Designing an antibody against a DUF3793 family protein

The target is a DUF3793 family protein from Bacillota.

Target sequence: MSRETWEILQQMEPKDVELQLALQCAPLIAGLKPSNLFNIPCEGVCQVRELIRDTGISMYVLFSTGRKAAVLLYRRESLEEYMEQEQVKRMLHKLGYQDTSLEAVLPVFRMRYRRYMQERRDFPHEMGLLLGYPVEDVRGFIEHQGRDYLCTGYWKVYENLEQKQQLFQRFEYAKENLVLLLSYGVGMADIMDIFGGTGQKTLYQECAG

Starting antibody Fv, numbered sequentially along each chain: VH: EVQLVESGGGLVQPGGSLRLSCAASGLKLFYNDLRWVRQAPGKGLEWVSLIYDDDETMYADSVKGRFIISRHNSKNILYLQMNSLRAEDTAVYFCARDGKKGSLDVWGQGTAVTVSA VL: DIQLTQSPSFLSASVGDRVTITCRASQGISSRLAWYQQKPGRAPKLLIYAASILQSGVPSRFSGSGSGTVFTLTISSLQPEDFATYYCQQSFSSSYTFGQGTKLEIK

Here is the predicted structure of the unmutated complex.
Amino acid sequence: MSRETWEILQQMEPKDVELQLALQCAPLIAGLKPSNLFNIPCEGVCQVRELIRDTGISMYVLFSTGRKAAVLLYRRESLEEYMEQEQVKRMLHKLGYQDTSLEAVLPVFRMRYRRYMQERRDFPHEMGLLLGYPVEDVRGFIEHQGRDYLCTGYWKVYENLEQKQQLFQRFEYAKENLVLLLSYGVGMADIMDIFGGTGQKTLYQECAG
Amino acid sequence: EVQLVESGGGLVQPGGSLRLSCAASGLKLFYNDLRWVRQAPGKGLEWVSLIYDDDETMYADSVKGRFIISRHNSKNILYLQMNSLRAEDTAVYFCARDGKKGSLDVWGQGTAVTVSA
Amino acid sequence: DIQLTQSPSFLSASVGDRVTITCRASQGISSRLAWYQQKPGRAPKLLIYAASILQSGVPSRFSGSGSGTVFTLTISSLQPEDFATYYCQQSFSSSYTFGQGTKLEIK
């Protein structure tokens, strides 16, 4: 993050929902990833639902404690396309899914995630897939039990270090741009409209070649 | 073609219960927000309940605590469980899909509920 | 709750007439307003959403305008099939509310 953007960020309200969307979900909003995890106070969930209405972004509430909520924000077509990759399907089969469609996977994942959050056992590794991480890095995380990664950023990288570092820089650039747009008075709904109207490709389509 | 078809209406006594069904075709409930809307004889339209595509729900104050909206995604059926029924619940009940900009773009034909002693 | 008041509640008109129905909201609702047509014994049919956007398959003689608190539905040249009851609906809140309706009858 540039010094100028950091200084602008210090003048903004840290609990503002639009700012938190930019800070936590820029890759999704900018169309560079099919999904993001978003952690907010429970009272913010309704505001987010209204903000994403008709933007092409969907919400799936994963876990709520009455104070805090973890939600999956995703672009349905992009996430479905990611999940149709043969490598993703094979990994979902290994994780116990017969039907690998988003409609079949999401409810089961939510149940496993809620159980994990309560019991701290049996981490649902499909989370990395539902977050749109490269399959090779999800596999590497499982095989190495989260250790021996080449670098960490938006996820722990196990392969193609230089390519992933360039990708993380694009994510940071997207975050900076969203913060700047918000600081100029551009609302998040308008920002999401701009990206939602283009039919954005995911970076994984280009990287899978 | 997108269709919603309600069933399960009928005559019921005050204090009784009734479960309405709404069968969907041409759309997957999993990806849609769905509503129940009712219309009393000779009266206007009243929103009753909402289920979001992630199963979170909302209710009108007049039915909160008595009605339960739910769905079965694999059967593609939306439900409304109506308990502790009152005379003022007498209406035709429609299921509807939330469309663009908060419009209700697909409606069922309705099922009639009569609550009478 | 956001109240919607339609005027007139009842309207008598002839085929070919230009008809205007008004919907007033108890607070600002931006452009979050839809219009529906309902014939006796049938479900409502969406005509207009977002105050002014014509739903696919709806004849171009129907138009909507307005923003904030006052909205209008206009039928430019009334046809025999247009005699029905018309409702406005706000979606500014997830707790949707409807106007009381305007019954349009043949003169």

All structures and binding effects described here are computed, and none has been measured.

We begin with heavy-chain Phe30→Leu. The phenylalanine, in CDR-H1, rests against target Tyr60, Glu103, Leu106 and Pro107. Predicted binding after this mutation deteriorates sharply. The variant cannot be placed reliably on the target, so we have no new contacts to read. Leucine is hydrophobic too, which suggests that the ring's size and flat shape matter.

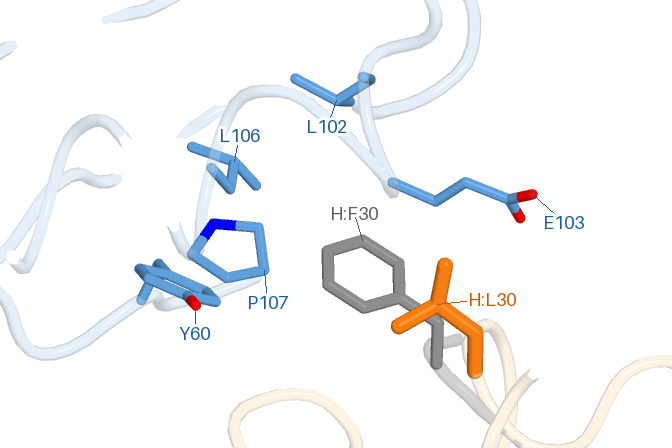
Heavy-chain Phe30→Leu near target Tyr60, Glu103, Leu106 and Pro107, with the old side chain gray, the new one orange and target residues blue. Throughout, dashed lines are the polar contacts of just the one model drawn; the description keeps to bonds found in a majority of the models.

Heavy-chain Asp53→Leu changes a CDR-H2 residue that only grazes target Ser58, Met59 and Tyr60. The predicted effect on affinity is beneficial, and this variant becomes the running best. Leucine keeps those light contacts and also brushes target Tyr74. The gain may come from removing a charge that had no partner.

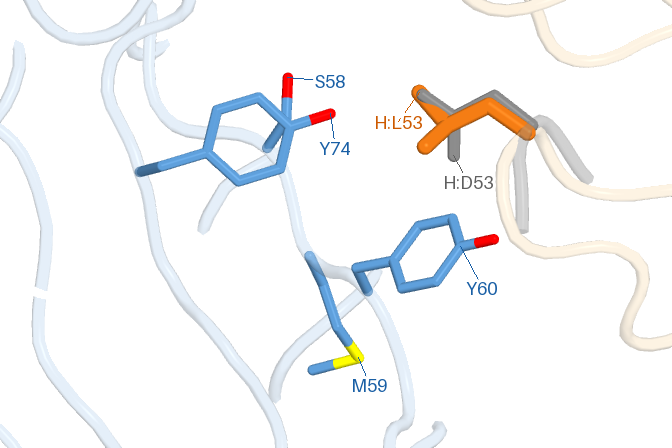
Heavy-chain Asp53→Leu beside target Ser58, Met59, Tyr60 and Tyr74.

Now take heavy-chain Asp54→Glu/Glu56→Ile with light-chain Tyr96→Ile. Heavy-chain Asp54 forms a salt bridge with target Arg49, lies against Tyr60 and Val61, and hydrogen-bonds to the Val61 backbone and, through its own backbone, to Arg110. Glu56 touches target Val61, and Tyr96 hydrogen-bonds to target Arg53. Modelled binding goes down steeply. No trustworthy complex emerges; lost hydrogen bonds are a plausible cause, but we cannot blame any single mutation.

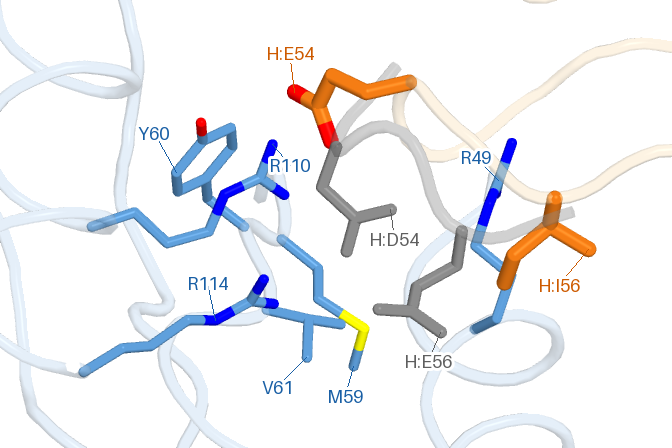
Heavy-chain Asp54→Glu/Glu56→Ile near target Arg49, Tyr60, Val61 and Arg110.

Heavy-chain Tyr52→Arg replaces a ring that leans on target Arg49. Predicted binding deteriorates greatly. The new arginine still touches Arg49, but now two positive charges sit together. Repulsion probably outweighs the salt bridge that heavy-chain Glu56 gains with Arg49.

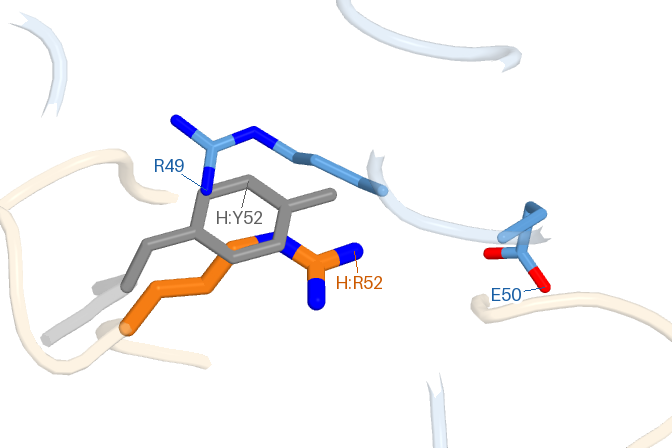
Heavy-chain Tyr52→Arg near target Arg49 and Glu50.

Consider heavy-chain Tyr31→Phe/Asn32→Glu/Leu53→Asn. Tyr31 lies against target Arg76 and Glu80 and hydrogen-bonds to the latter, Asn32 has no stable contact, and Leu53 skims the target around Met59. The computed effect on affinity is beneficial, and all three mutations enter the running best. Phe31 packs against target Arg76, Leu102 and Glu103, taking over the Leu102 contact from heavy-chain Phe30, while Glu32 stays unengaged and Asn53 remains peripheral. Nonpolar packing may help, though the mutations share the credit.

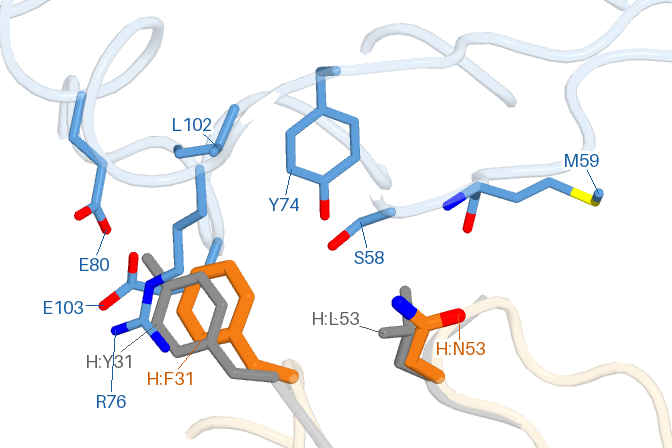
Heavy-chain Tyr31→Phe/Leu53→Asn near target Met59, Tyr74, Arg76, Leu102 and Glu103.

Heavy-chain Asp54→Glu/Glu56→Arg alters two acids that contact target Arg49, the aspartate also bonding to target Val61 and Arg110. Expected binding goes down a long way. Glu54 keeps the salt bridge but loses those hydrogen bonds, and heavy-chain Asp55 loses its salt bridge to Arg110. Arg56 also brings positive charge near Arg49. Either the loosened hold on Arg110 or the repulsion could be responsible.

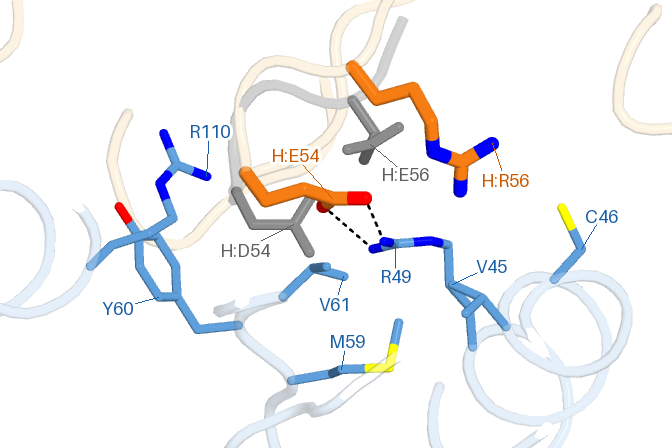
Heavy-chain Asp54→Glu/Glu56→Arg near target Arg49, Val61 and Arg110.

Heavy-chain Asp54→Trp puts a large ring in place of that same well-connected aspartate. Predicted binding remains comparable, so the running best stands. Tryptophan covers target Val45, Arg49, Met59, Tyr60 and Val61 and preserves the backbone bond to Arg110, while heavy-chain Asp33 takes up a salt bridge with Arg49. Broader packing and a substitute acid appear to offset the lost polar contacts.

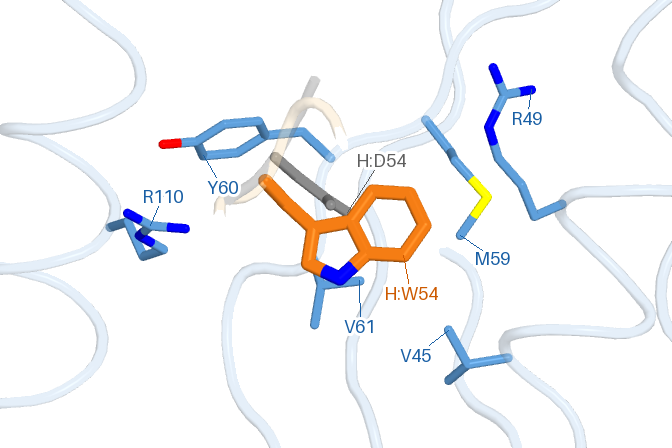
Heavy-chain Asp54→Trp against target Val45, Arg49, Met59, Tyr60, Val61 and Arg110.

Next comes heavy-chain Tyr52→Trp/Glu56→Ile with light-chain Arg32→Lys. Both heavy-chain residues touch target Arg49, while Arg32 pairs with target Glu50 but sits near the like-charged Arg53. No appreciable effect on affinity is expected, and the mutations are set aside. Trp52 still rests on Arg49, Ile56 makes only glancing contact, and Lys32 disengages. Losing an attraction together with a repulsion may roughly cancel.

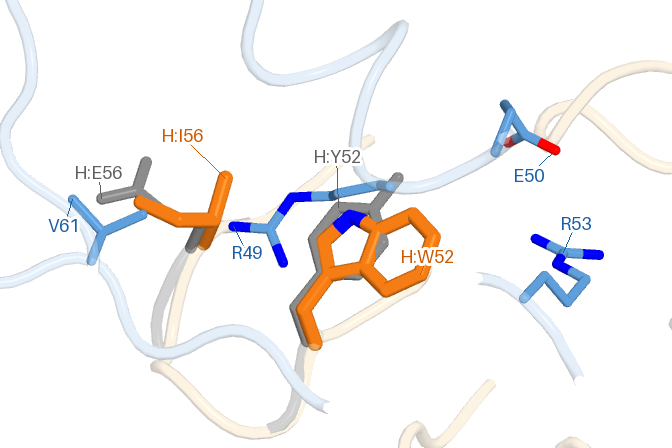
Heavy-chain Tyr52→Trp/Glu56→Ile near target Arg49, Glu50, Arg53 and Val61.

Heavy-chain Glu56→Ile is now paired with light-chain Ser91→Thr. The glutamate lies against target Arg49, and the serine just reaches target Arg53. Predicted binding goes up, and both mutations join the running best. Ile56 only brushes Arg49, Thr91 has no lasting contact, and heavy-chain Lys101 stops packing against target Asp54. These contacts do not explain the gain.

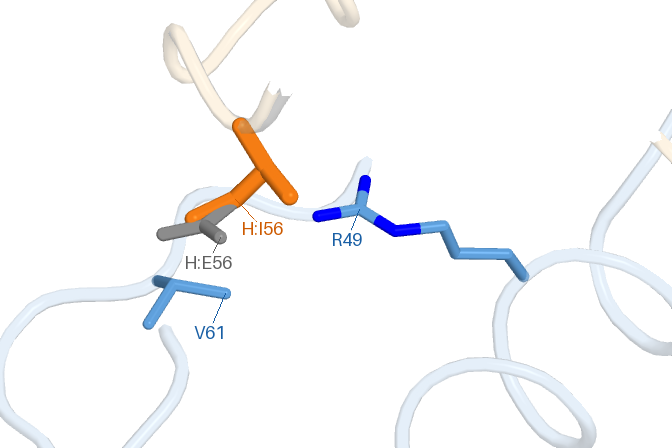
Heavy-chain Glu56→Ile near target Arg49 and Val61.

Heavy-chain Phe30→Ile returns to the ring seated among target Tyr60, Glu103, Leu106 and Pro107. Modelled binding deteriorates markedly. Isoleucine reaches Glu103 and Pro107 but misses Tyr60 and Leu106. As with leucine, a smaller aliphatic side chain seems unable to span this patch.

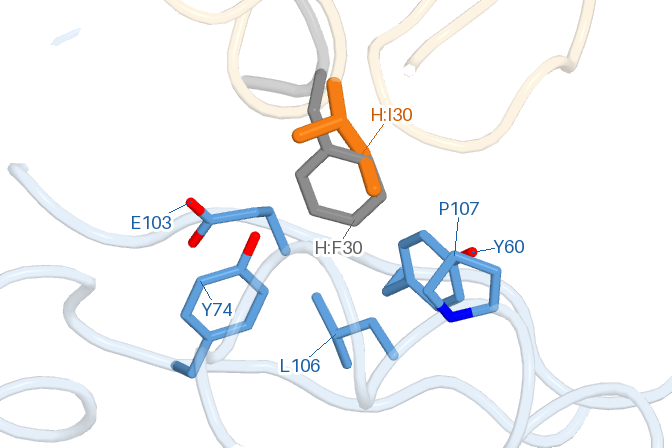
Heavy-chain Phe30→Ile near target Tyr60, Glu103, Leu106 and Pro107.

In heavy-chain Phe31→Leu/Ile56→Tyr/Gly102→Lys, the phenylalanine starts against target Arg76, Leu102 and Glu103, while the isoleucine and glycine graze target Arg49 and Arg53, respectively. The predicted effect on affinity is strongly detrimental. Leu31 adds contact with target Tyr60, Tyr56 meets target Cys46 and Arg49, and Lys102 presses against Arg53. However, heavy-chain Phe30 loses target Tyr60 and Leu106. That loss, or placing lysine against arginine, may cost more than the new contacts repay.

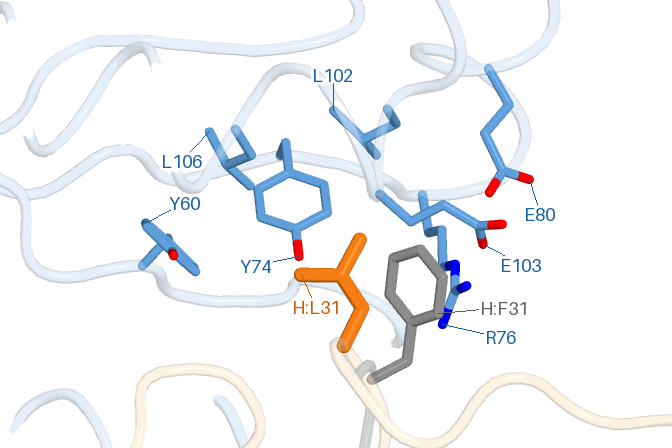
Heavy-chain Phe31→Leu near target Tyr60, Arg76, Leu102, Glu103 and Leu106.

Now consider heavy-chain Lys28→Arg/Gly99→Asp. The lysine packs and forms a salt bridge with target Glu103, close to Arg76, and the glycine skims target Asp54. Computed binding goes down. Arg28 keeps the salt bridge without the packing, Asp99 finds no stable partner, and the backbone bond to target Asp54 shifts from heavy-chain Lys101 to Lys100. Lost packing or a disturbed CDR-H3 loop could account for the decline.

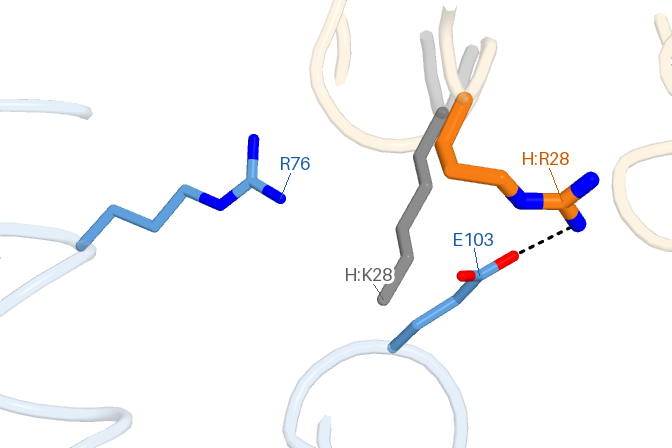
Heavy-chain Lys28→Arg near target Arg76 and Glu103.

Heavy-chain Phe31→Tyr/Lys101→Arg comes with light-chain Ser94→Ala. Phe31 touches target Arg76, Leu102 and Glu103, the Lys101 backbone bonds to target Asp54, and Ser94 brushes target Glu50. Predicted binding remains comparable, and the running best is unchanged. Tyr31 adds hydrogen bonds to target Glu80 and Glu103, Arg101 adds a salt bridge to Asp54, and Ala94 loses contact. Such polar bonds may do little more than replace bonds to water.

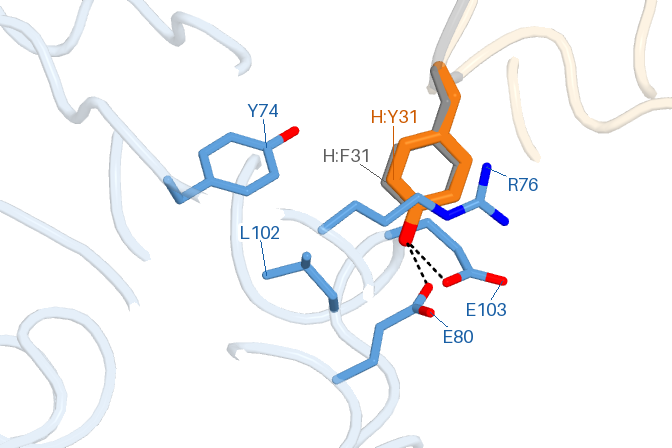
Heavy-chain Phe31→Tyr near target Arg76, Glu80, Leu102 and Glu103.

Heavy-chain Phe30→Ser/Asp98→Trp replaces the ring on the target's Tyr60 patch and an acid paired with target Arg53. The expected effect on affinity is severely detrimental. Ser30 contacts only target Glu103, with a hydrogen bond, and Trp98 lies against Arg53 without a salt bridge. Losing the ring fits the earlier results at position 30, though losing the charge may contribute.

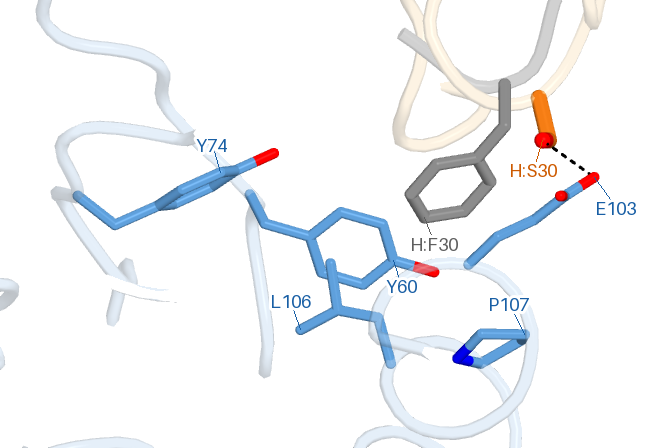
Heavy-chain Phe30→Ser near target Tyr60, Glu103, Leu106 and Pro107.

Heavy-chain Phe31→Tyr/Lys101→Gly again changes the ring beside target Arg76 and the residue whose backbone bonds to target Asp54. Predicted binding stays put, and neither mutation is kept. Tyr31 hydrogen-bonds to target Glu80, and Gly101 retains the backbone bond, suggesting that the side chain at 101 matters little. The tolerance of tyrosine also cautions against crediting Phe31 alone for the earlier gain.

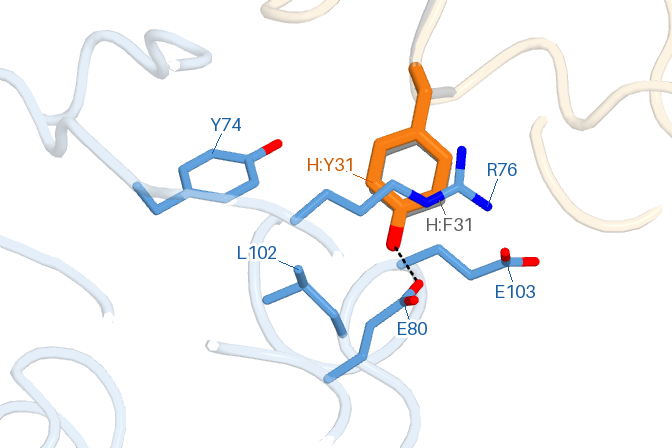
Heavy-chain Phe31→Tyr near target Arg76, Glu80 and Leu102.

Heavy-chain Lys28→Tyr/Asp54→Asn removes the charges that pair with target Glu103 and Arg49, respectively. Modelled binding deteriorates drastically. No dependable arrangement of the complex is found. Losing both salt bridges is a plausible cause, since asparagine lacks the broad surface with which tryptophan seemed to compensate.

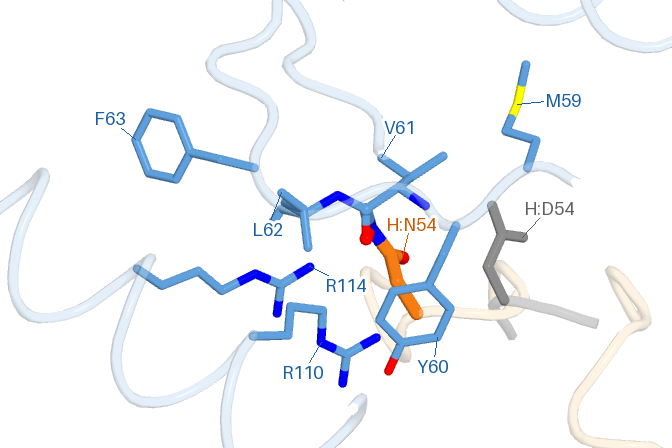
Heavy-chain Asp54→Asn near target Tyr60, Val61 and Arg110.

Heavy-chain Lys28→Arg/Phe30→Arg/Asn53→Leu changes the lysine paired with target Glu103, the ring on the Tyr60 patch and the asparagine skimming target Met59. The predicted effect on affinity is heavily detrimental. Arg30 takes over the Glu103 salt bridge but leaves Tyr60, Leu106 and Pro107, Arg28 is left near target Arg76, and Leu53 remains peripheral. A charge pair apparently cannot replace the ring's packing, although the other mutations may play a part.

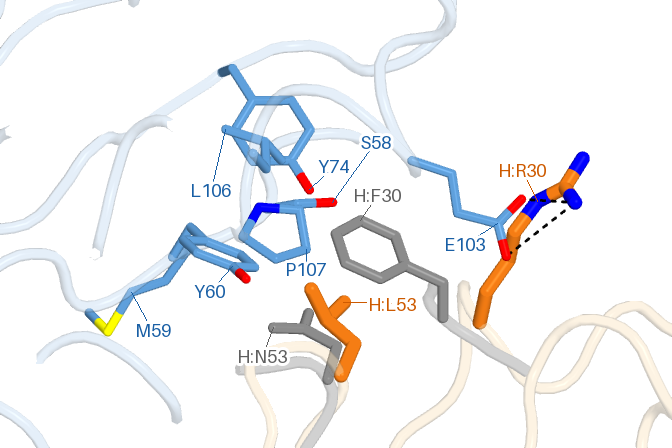
Heavy-chain Phe30→Arg/Asn53→Leu near target Met59, Tyr60, Glu103, Leu106 and Pro107.

The best design overall carries heavy-chain Tyr31→Phe/Asn32→Glu/Asp53→Asn/Glu56→Ile and light-chain Ser91→Thr. It is predicted to bind far better than the starting antibody, with a confidently modelled interface.

Final sequence: VH: EVQLVESGGGLVQPGGSLRLSCAASGLKLFFEDLRWVRQAPGKGLEWVSLIYNDDITMYADSVKGRFIISRHNSKNILYLQMNSLRAEDTAVYFCARDGKKGSLDVWGQGTAVTVSA VL: DIQLTQSPSFLSASVGDRVTITCRASQGISSRLAWYQQKPGRAPKLLIYAASILQSGVPSRFSGSGSGTVFTLTISSLQPEDFATYYCQQTFSSSYTFGQGTKLEIK

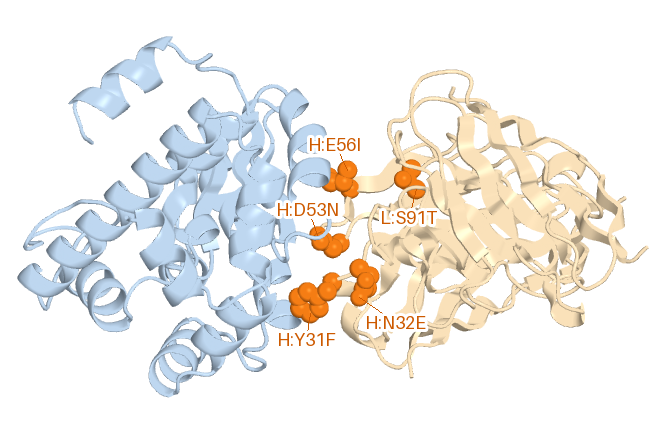
The final complex, with the target pale blue, the binder pale orange and side chains that differ from the start shown as orange spheres.

What does this target want? Above all, the predictions favor phenylalanine at heavy-chain 30, spanning target Tyr60, Glu103, Leu106 and Pro107; every replacement tried there belongs to a much poorer variant. Beside it, they favor lysine at heavy-chain 28 for target Glu103, and phenylalanine or tyrosine at 31 against target Arg76 and Leu102.

The target's arginines appear to suit acids and aromatic rings. The predictions support a ring at heavy-chain 52 and aspartate at 54, or equally tryptophan, facing target Arg49, with heavy-chain Asp55 and Asp98 paired to target Arg110 and Arg53. Uncharged residues serve at the lightly contacting heavy-chain positions 53 and 56, and heavy-chain 101 seems to work through its backbone.

The predictions argue against adding positive charge beside target Arg49 or Arg53, against dislodging heavy-chain Phe30, and against assuming that a similar side chain is a safe swap: glutamate and asparagine at heavy-chain 54 appear only in much poorer variants, though always alongside other mutations.